A lysine projects from a loop of the target, a lipocalin-like domain-containing protein from Rachicladosporium, toward the heavy chain of an antibody Fv. Beside this loop lie strands bearing charged and aromatic side chains.

Target sequence: MADLWKTHGSAVVGLWKCISFEIQDVNDAKQILGYPMGSDPLARVQVSPSGYLSAHLATPKTASASKDSDTVPVAETVLTGYCGYLTMFKDAEGLGWKTKVDIGSDRHPVGGFEERRLRYWEEGGKNFMELSPAREFPLPDGKMGKGVLIWEKIE

Starting design: VH: QVHLQQSGAELLRPGTSVKMSCKASGYTYTDYIIGWTKQRPGHGLEWIGDILVDKGSANYNEKFKGKATLTADKSSSTAYMQFSSLTSEDSAIYYCARASPGLLGRRVFAYWGQGTSVTVSS VL: DIILTQDELSNPVTSGESVSISCRSSKSLNEKYGATLFNWFLQRPGQSPQLLIYLVSKRVSGVSDRFSGSGSGTDFTLEISRVKAEDVGVYYCQQAENYPFTFGGGTKLEIK

Co-folded model of the target and the binder:
């Protein structure tokens, strides 16, 4: 195995809270197409020293956000997530990881893989991580979207 | 520490052009957006446009299309704005600002340069 | 373009009082999925703009809890409790939902 875990593991180990989840235009990252979990997403990722990842998200039960609020009430959500060992990789697009799913909700089937593009940095004395699922999807106006989640390390 | 250092004040004649710079430092994330804002006395703040430094793609306020040209050199972490065909209406302070991914992505400009004063003599 | 209208404060403010600054949008800003891209800036005399509030109500790290934002649709408010001399300047609202991004005309805060 390449030493990607040795190089990057200490930066990603910890407990992370989601601070933003936005849908960006695949062809123009400046174009924001939506916020599926509102302005205050409820999600956690934990990565163990051995690379065991656990993700928990309070996912909206419906596809639409509330008209009168930028937040999704907890009662209108369902718990989704997955866990498993991650393996890092690097290619021409940069750093990423794949998590082999040991346990997961319906959209994260056991034995499957959850692939993410990964960036991390320090800003204002805090540690941040960006995770981008590989999956892109069409939107009603014909644009293609991708999800981008920003995480702040809290432990 | 994130820092945006802008080029110095300019005194110019009508009909000429000017190219201003905005050098970014103090962070390790290289895929960022630099926005440009005009402030004239008594006119508040006007967004001119922004540029994604990594790809060089820019969006402009229609009011400034053909007037402003945004470019970037990611190897030197420097963004540029060029104004052409200067008039007295272009006399203003011009700010660059950087979007912060940690403040909900690429549309929240948390870090601002000190401004470049441009004076176009009549 | 989305026009943001800010009212002037009718009188200078006494130090220690609370003040409310309003901003009205020409179009509803709750059109986007799940979030409102609306911000507040302070520009102190001779300084660059400083971001105070983003996403209507979220304070930037290091900004005093005396500042709070609220609102939805077309009506937004910045509230400043226990006003101090350091709060003097011009307050601008900004929308970043649609290009071109636009600012309000500014509300000057003065202390008598």
């Amino acid at each position: 195995m390449a030493d990607l875990w040795k190089t990057h593991g200490s930066a990603v180990v910890g407990l992370w809270k989601c601070i933003s989840f936005e849908i960006q235009d695949v062809n123009d990252a400046k174009q924001i197409l939506g916020y599926p979990m509102g302005s205050d997403p409820l999600a956690r990722v934990q990565v163990s020293p051995s690379g065991y990842l656990s993700a928990h998200l309070a996912t909206p039960k419906t596809a639409s956000a509330s008209k009168d609020s930028d937040t999704v009430p907890v009662a209108e959500t369902v718990l989704t997530g997955y866990c498993g060992y991650l393996t890092m990789f690097k290619d021409a697009e940069g750093l990423g990881w794949k998590t082999k799913v040991d346990i997961g909700s319906d959209r994260h089937p056991v034995g499957g893989f959850e692939e993410r593009r990964l960036r991390y940095w320090e800003e204002g004395g805090k540690n941040f991580m960006e995770l981008s699922p590989a999956r892109e999807f069409p939107l009603p106006d014909g644009k293609m979207g991708k999800g981008v989640l920003i995480w702040e390390k809290i432990e | 520490q994130v820092h945006l250092q802008q080029s110095g004040a300019e005194l110019l004649r009508p009909g000429t052009s000017v190219k201003m710079s905005c050098k970014a430092s103090g962070y390790t994330y290289t895929d960022y957006i630099i926005g440009w804002t005009k402030q004239r006395p008594g006119h508040g703040l006007e967004w001119i446009g922004d540029i994604l430094v990594d790809k060089g793609s820019a969006n402009y306020n229609e009011k400034f299309k053909g007037k402003a040209t945004l470019t970037a050199d990611k190897s030197s972490s420097t963004a540029y704005m060029q104004f052409s065909s200067l008039t007295s209406e272009d006399s203003a302070i011009y700010y660059c600002a950087r979007a912060s991914p940690g403040l909900l992505g690429r549309r929240v400009f948390a870090y601002w340069g000190q401004g470049t004063s441009v004076t176009v003599s009549s | 373009d989305i026009i943001l209208t800010q009212d002037e404060l009718s009188n200078p403010v006494t130090s220690g009082e609370s003040v409310s600054i309003s901003c009205r949008s020409s179009k509803s800003l709750n059109e986007k999925y799940g979030a409102t891209l609306f911000n507040w800036f302070l520009q102190r005399p001779g300084q660059s703009p400083q971001l105070l509030i983003y996403l209507v109500s979220k304070r930037v790290s290091g900004v005093s809890d005396r500042f709070s934002g609220s609102g939805s649709g077309t009506d937004f408010t910045l509230e400043i409790s226990r006003v101090k001399a350091e709060d003097v300047g011009v307050y601008y609202c900004q929308q970043a939902e649609n290009y071109p991004f636009t600012f309000g005309g500014g509300t000057k805060l003065e202390i008598k």

Binder residues carry the prefix H: (heavy chain) or L: (light chain), while target residues, such as that lysine, Lys30, have none. Numbering is sequential along each chain. Each variant is built on and compared with the best design so far, called the template. All structures and outcomes are computed rather than measured, by comparing predicted interfaces.

## Variant 1: CDR-H3

With H:Gly105 changed to Ser, predicted binding improves. Glycine only grazes Glu22, whereas serine hydrogen-bonds to Tyr35, suggesting that a small hydroxyl group suits this polar spot. Nearby, H:Leu104 gains a backbone hydrogen bond to Ser20, and in CDR-H2, H:Ser57 bonds to Lys30. This variant becomes the template.

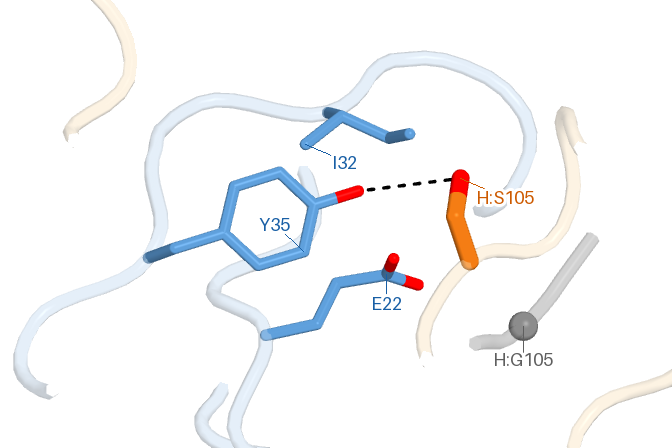
H:Gly105 to Ser near Glu22, Ile32 and Tyr35, with the old side chain gray, the new orange and target residues blue. Throughout, dashed lines are the polar contacts of just the one model drawn; the description keeps to bonds found in a majority of the models.

## Variant 2: CDR-L1

L:Ala35 to Gln is predicted to be highly unfavorable. Alanine nestles against Tyr35 and Ser39, and the variant cannot be placed reliably on the target. The space may be too tight for glutamine, so alanine stays.

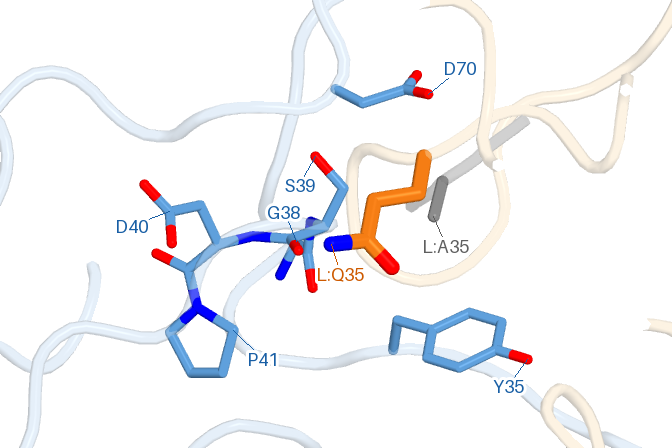
L:Ala35 to Gln, laid onto the template's pose near Tyr35, Ser39 and Asp40.

## Variant 3: CDR-H3

Following the change of H:Gly102 to Tyr, modelled binding is reduced. The ring rests against Phe128, which glycine hardly reaches, but H:Ser100 loses its hydrogen bond to Glu123. Accommodating the ring may disturb the loop. The template stands.

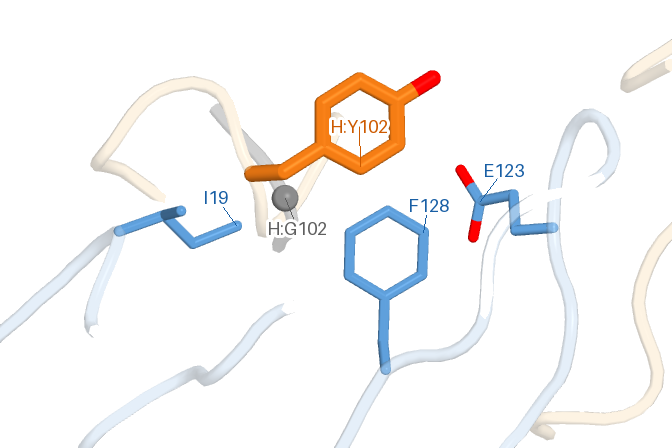
H:Gly102 to Tyr beside Ile19, Glu123 and Phe128.

## Variant 4: CDR-L3

In silico, L:Tyr99 to Arg looks like a downgrade. Tyrosine only brushes Lys30 and Gln31, while arginine lies against Lys30 and hydrogen-bonds to its backbone. These gains do not explain the result, though placing a positive charge beside lysine may be costly. Tyrosine is kept.

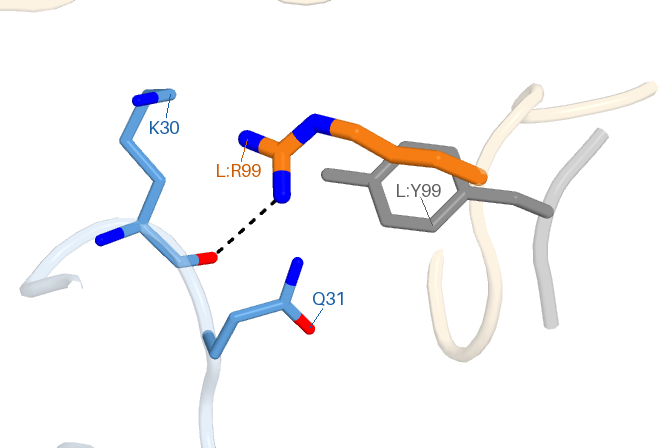
L:Tyr99 to Arg beside Lys30 and Gln31.

## Variant 5: CDR-H3

The binder carrying H:Ser105 to Arg is predicted to fall far short of the template. No dependable complex emerges, and the change removes the hydroxyl that bonds to Tyr35. Despite the acidic Glu22 nearby, arginine is probably too long for this spot. Serine stays.

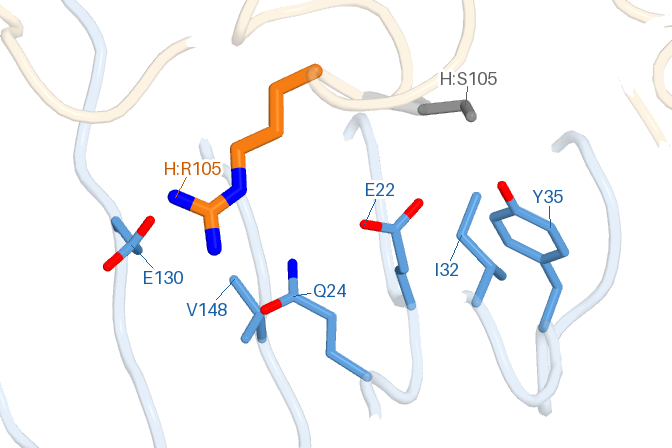
H:Ser105 to Arg, laid onto the template's pose near Glu22, Tyr35 and Glu130.

## Variant 6: CDR-H3 and CDR-L1

For H:Leu104 to Arg with L:Leu37 to Val, the computed verdict is worse. Arginine keeps the backbone bond to Ser20 and trades leucine's packing against Ser20 and Tyr35 for contact with Ile19 and a salt bridge to Asp40. Valine sits closer against Tyr35 than L:Leu37 does. The contacts do not account for the decline, and neither change can be singled out. Both are dropped.

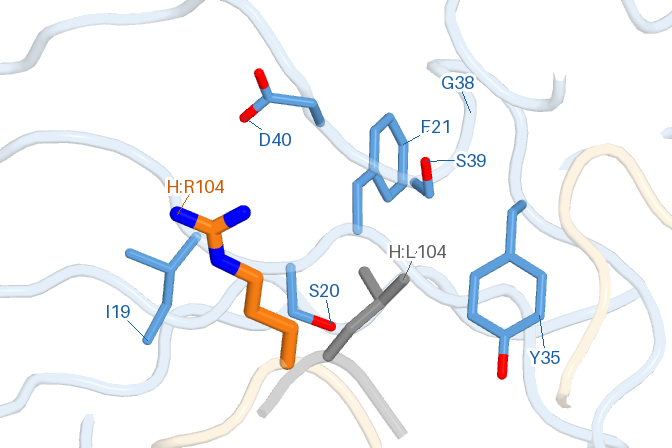
H:Leu104 to Arg among Ile19, Ser20, Tyr35 and Asp40.

## Variant 7: CDR-H1

With H:Tyr29 changed to Phe, predicted binding deteriorates sharply. Tyrosine lies against Arg119 and Trp121, and without its hydroxyl the binder's placement becomes uncertain. That hydroxyl may matter beside the charged arginine, but the hydrogen bond to Arg119 seen in the starting design is absent from the template, so the cause is unclear. Tyrosine remains.

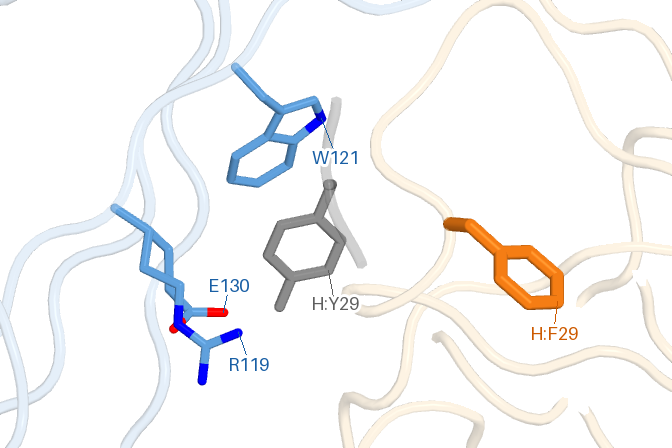
H:Tyr29 to Phe, laid onto the template's pose near Arg119, Trp121 and Glu130.

## Variant 8: CDR-L1

L:Gly34 to Asp with L:Thr36 to Ser is computed to be very unfavorable. In the template, glycine skims Gly38, Ser39, Ala65 and Asp70, while threonine hydrogen-bonds to Asp70 through backbone and side chain. The variant has no trustworthy pose. Aspartate might crowd these loops or repel Asp70, but the two effects cannot be separated. Neither change is kept.

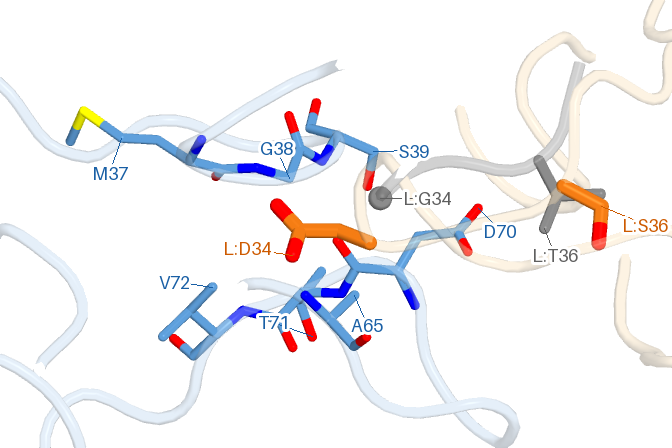
L:Gly34 to Asp and L:Thr36 to Ser, laid onto the template's pose near Gly38, Ser39, Ala65 and Asp70.

## Variant 9: CDR-H3 and CDR-L1

Following H:Pro101 to Ile and L:Thr36 to Ser, modelled binding is greatly reduced, with no reliable placement. In the template, proline leans on Trp121 and probably stiffens its own loop. The serine change has now accompanied two large setbacks, but it is never tested alone. The template stands.

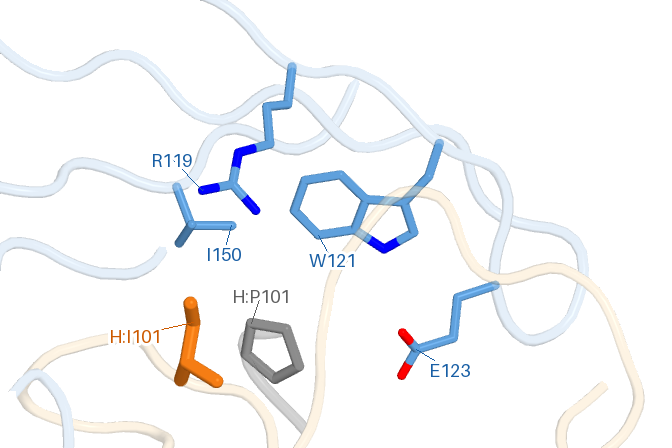
H:Pro101 to Ile, laid onto the template's pose near Trp121, Glu123 and Ile150.

## Variant 10: CDR-H2 and CDR-L1

In silico, H:Asp50 to Trp with L:Asn30 to Trp looks like a major downgrade. Aspartate sits against Lys30, and asparagine just reaches Lys67. The variant's pose is unresolved. Either bulky ring might obstruct the approach, and an acid beside Lys30 is also lost. Both changes are discarded.

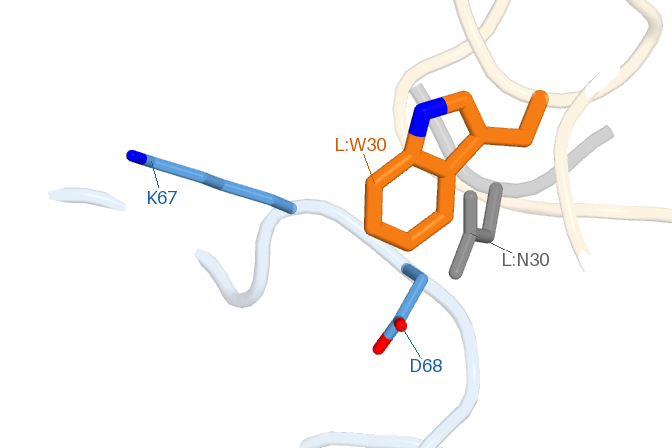
L:Asn30 to Trp near Lys67 and Asp68.

## Variant 11: CDR-H3

The binder carrying H:Pro101 to Phe and H:Leu104 to Ile is predicted to underperform the template badly. No credible complex forms. The changes replace the proline against Trp121 and the leucine against Ser20 and Tyr35. Both variants lacking this proline fare poorly, hinting that its shape matters, although each has a second change. The template is retained.

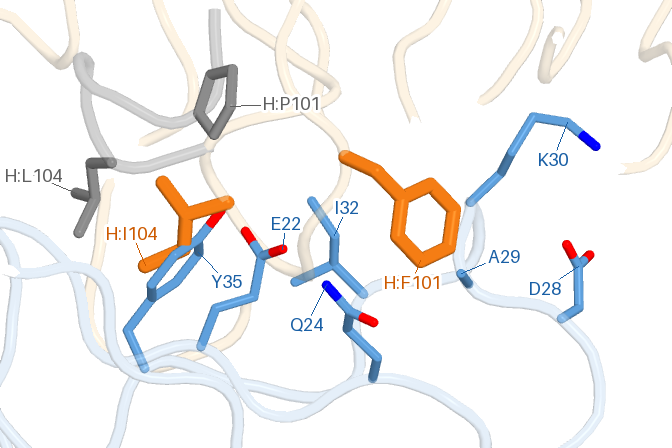
H:Pro101 to Phe and H:Leu104 to Ile, laid onto the template's pose, with Glu22, Lys30, Ile32 and Tyr35 drawn.

## Variant 12: CDR-H3

For H:Leu104 to Gly, the computed verdict is better. Leucine's side-chain packing disappears, but the backbone bond to Ser20 survives, and H:Ser57 adds a backbone bond to Lys30. The gain comes despite lost contacts between H:Ser100 and Glu123 and between L:Leu55 and Ser39. This position seems to work through its backbone, which glycine may let settle more easily than leucine, arginine or isoleucine. This variant becomes the template.

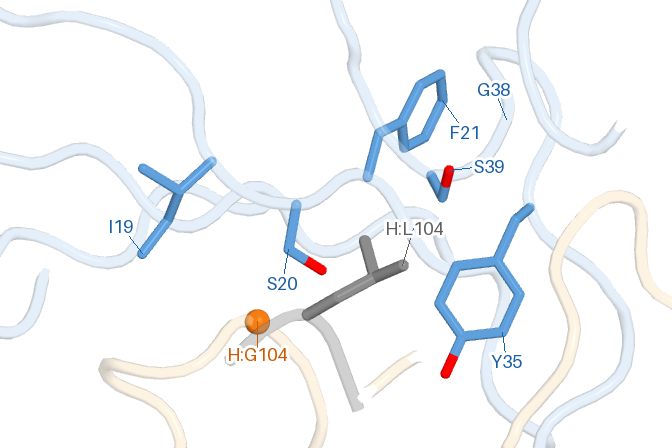
H:Leu104 to Gly near Ser20, Tyr35 and Ser39.

## Variant 13: CDR-H3

With H:Tyr111 changed to His, predicted binding is essentially unchanged. Histidine gives up tyrosine's packing against Glu123 but keeps a hydrogen bond to it, suggesting that the bond matters more than ring size. The template keeps tyrosine.

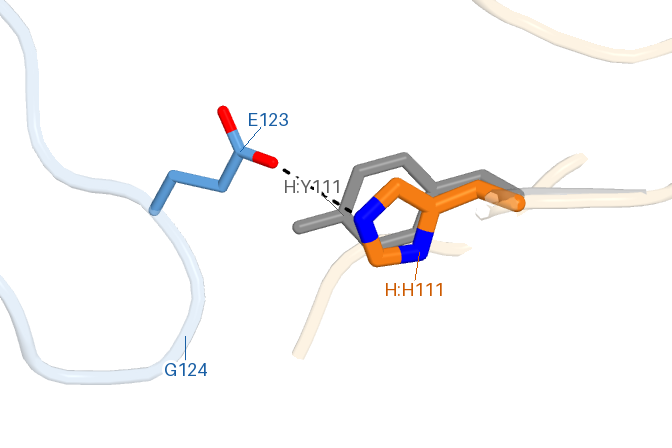
H:Tyr111 to His beside Glu123 and Gly124.

## Variant 14: CDR-H2

H:Leu52 to Tyr is predicted to be unfavorable. Leucine fits against Lys30, whereas tyrosine scarcely meets it, and H:Ser57 loses its hydrogen bonds to that lysine. The ring appears to disrupt the pocket around Lys30, outweighing a new contact between H:Tyr27 and Glu123. Leucine stays.

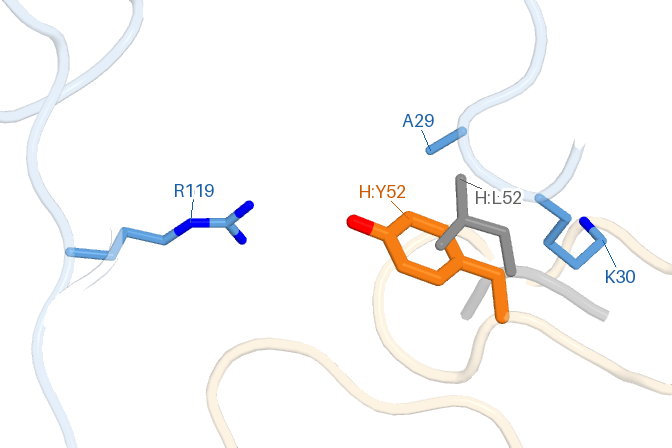
H:Leu52 to Tyr near Ala29, Lys30 and Arg119.

## Variant 15: CDR-L1

Following the change of L:Leu37 to Trp, modelled binding is much reduced, and the pose is uncertain. Leucine rests against Tyr35 in the current template, as valine did in variant 6, so the much larger indole probably lacks room. Leucine is retained.

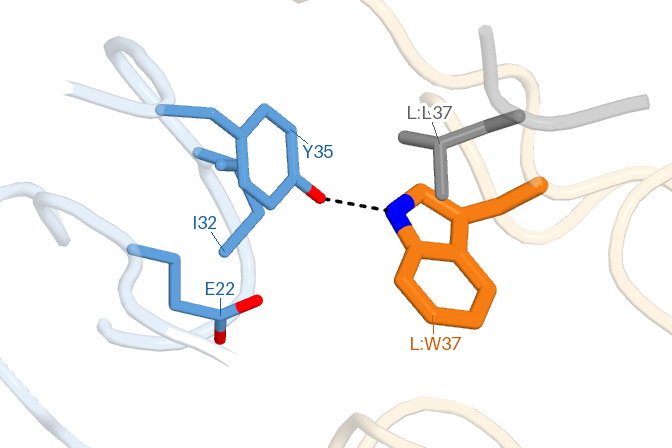
L:Leu37 to Trp, laid onto the template's pose near Glu22, Ile32 and Tyr35.

## Variant 16: CDR-H3 and CDR-L1

In silico, H:Gly102 to Ala with L:Tyr33 to Met looks like an upgrade. Alanine reaches Phe128, as tyrosine did in variant 3, but here H:Ser100 regains its bond to Glu123 and H:Pro101 meets Ile150. A methyl group may fill the gap without straining the loop.

Methionine gives up L:Tyr33's contact with Leu33 and its hydrogen bond to the Ile32 backbone. Its flexible, nonpolar side chain instead lies against Ile32 and Tyr35, and the backbone bond with Tyr35 persists. The credit cannot be divided, and both changes enter the template.

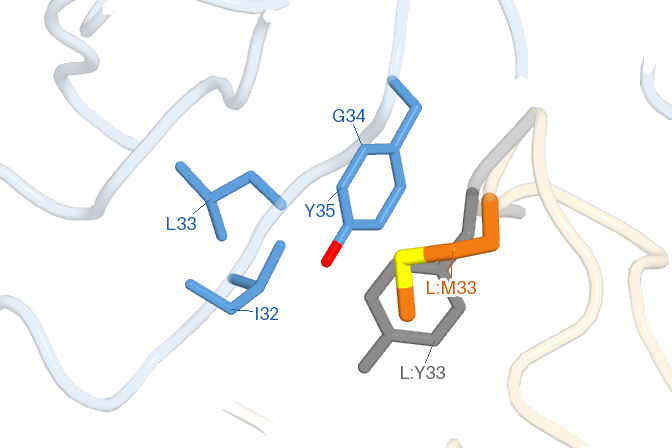
L:Tyr33 to Met beside Ile32, Leu33, Gly34 and Tyr35.

## Variant 17: CDR-H1 and CDR-H3

The binder carrying H:Ile33 to Phe and H:Arg106 to Ile is predicted to trail the template by a wide margin. Phenylalanine loses the close fit against Lys30. The new isoleucine contacts Lys30 and Ile32 but forfeits arginine's salt bridge to Glu130 and backbone bond to Glu22. H:Asp50 and H:Leu52 also lose their packing against Lys30, as does H:Asp31 against Arg119. Either change could drive this loosening, and neither is kept.

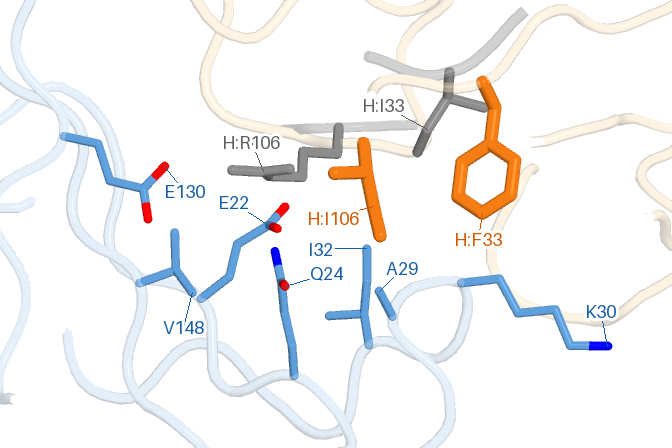
H:Ile33 to Phe and H:Arg106 to Ile near Glu22, Lys30, Ile32 and Glu130.

## The resulting design

Variant 16 is the best overall, combining H:Gly102 to Ala, H:Leu104 to Gly, H:Gly105 to Ser and L:Tyr33 to Met. Its interface is modelled with confidence, and it is predicted to bind far better than the starting design.

Final sequence: VH: QVHLQQSGAELLRPGTSVKMSCKASGYTYTDYIIGWTKQRPGHGLEWIGDILVDKGSANYNEKFKGKATLTADKSSSTAYMQFSSLTSEDSAIYYCARASPALGSRRVFAYWGQGTSVTVSS VL: DIILTQDELSNPVTSGESVSISCRSSKSLNEKMGATLFNWFLQRPGQSPQLLIYLVSKRVSGVSDRFSGSGSGTDFTLEISRVKAEDVGVYYCQQAENYPFTFGGGTKLEIK

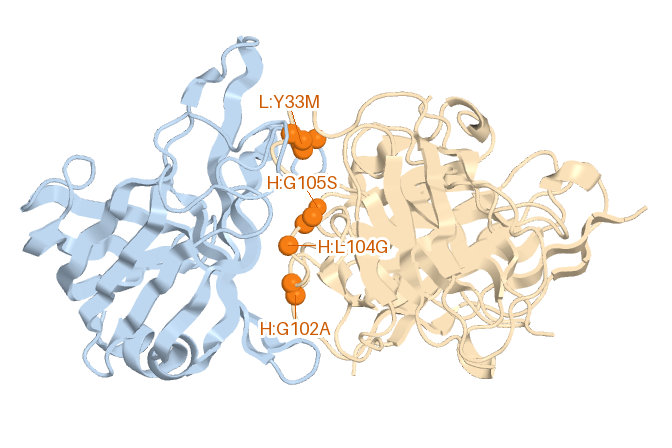
The whole final complex, with the target pale blue, the binder pale orange and side chains that differ from the start as orange spheres.

## What the target wants

The predictions favor a close-fitting pocket for Lys30, lined by H:Ile33, H:Asp50, H:Leu52 and H:Asn59, with hydrogen bonds from H:Ser57. Along the strands, they favor small residues in CDR-H3: H:Pro101 against Trp121 and Ile150, H:Ala102 against Phe128, H:Gly104 bonding to Ser20, and H:Ser105 bonding to Glu22 and Tyr35.

The favored design also keeps H:Tyr29 against Arg119 and Trp121, and a hydrogen-bond donor, tyrosine or histidine, at H:111. It pairs opposite charges: H:Asp31 with Arg119, H:Arg98 with Glu123, H:Arg106 with Glu130 and L:Lys58 with Asp40. Small or flexible nonpolar side chains at L:33, L:35 and L:37 surround Tyr35, while L:Asn30 and L:Thr36 bond to Asp70.

The predictions disfavor new aromatic bulk around Lys30, large side chains at H:102, H:105, L:35 and L:37, arginine at L:99, and loss of the H:Tyr29 hydroxyl. On this surface, an added contact or salt bridge does not by itself signal better predicted binding.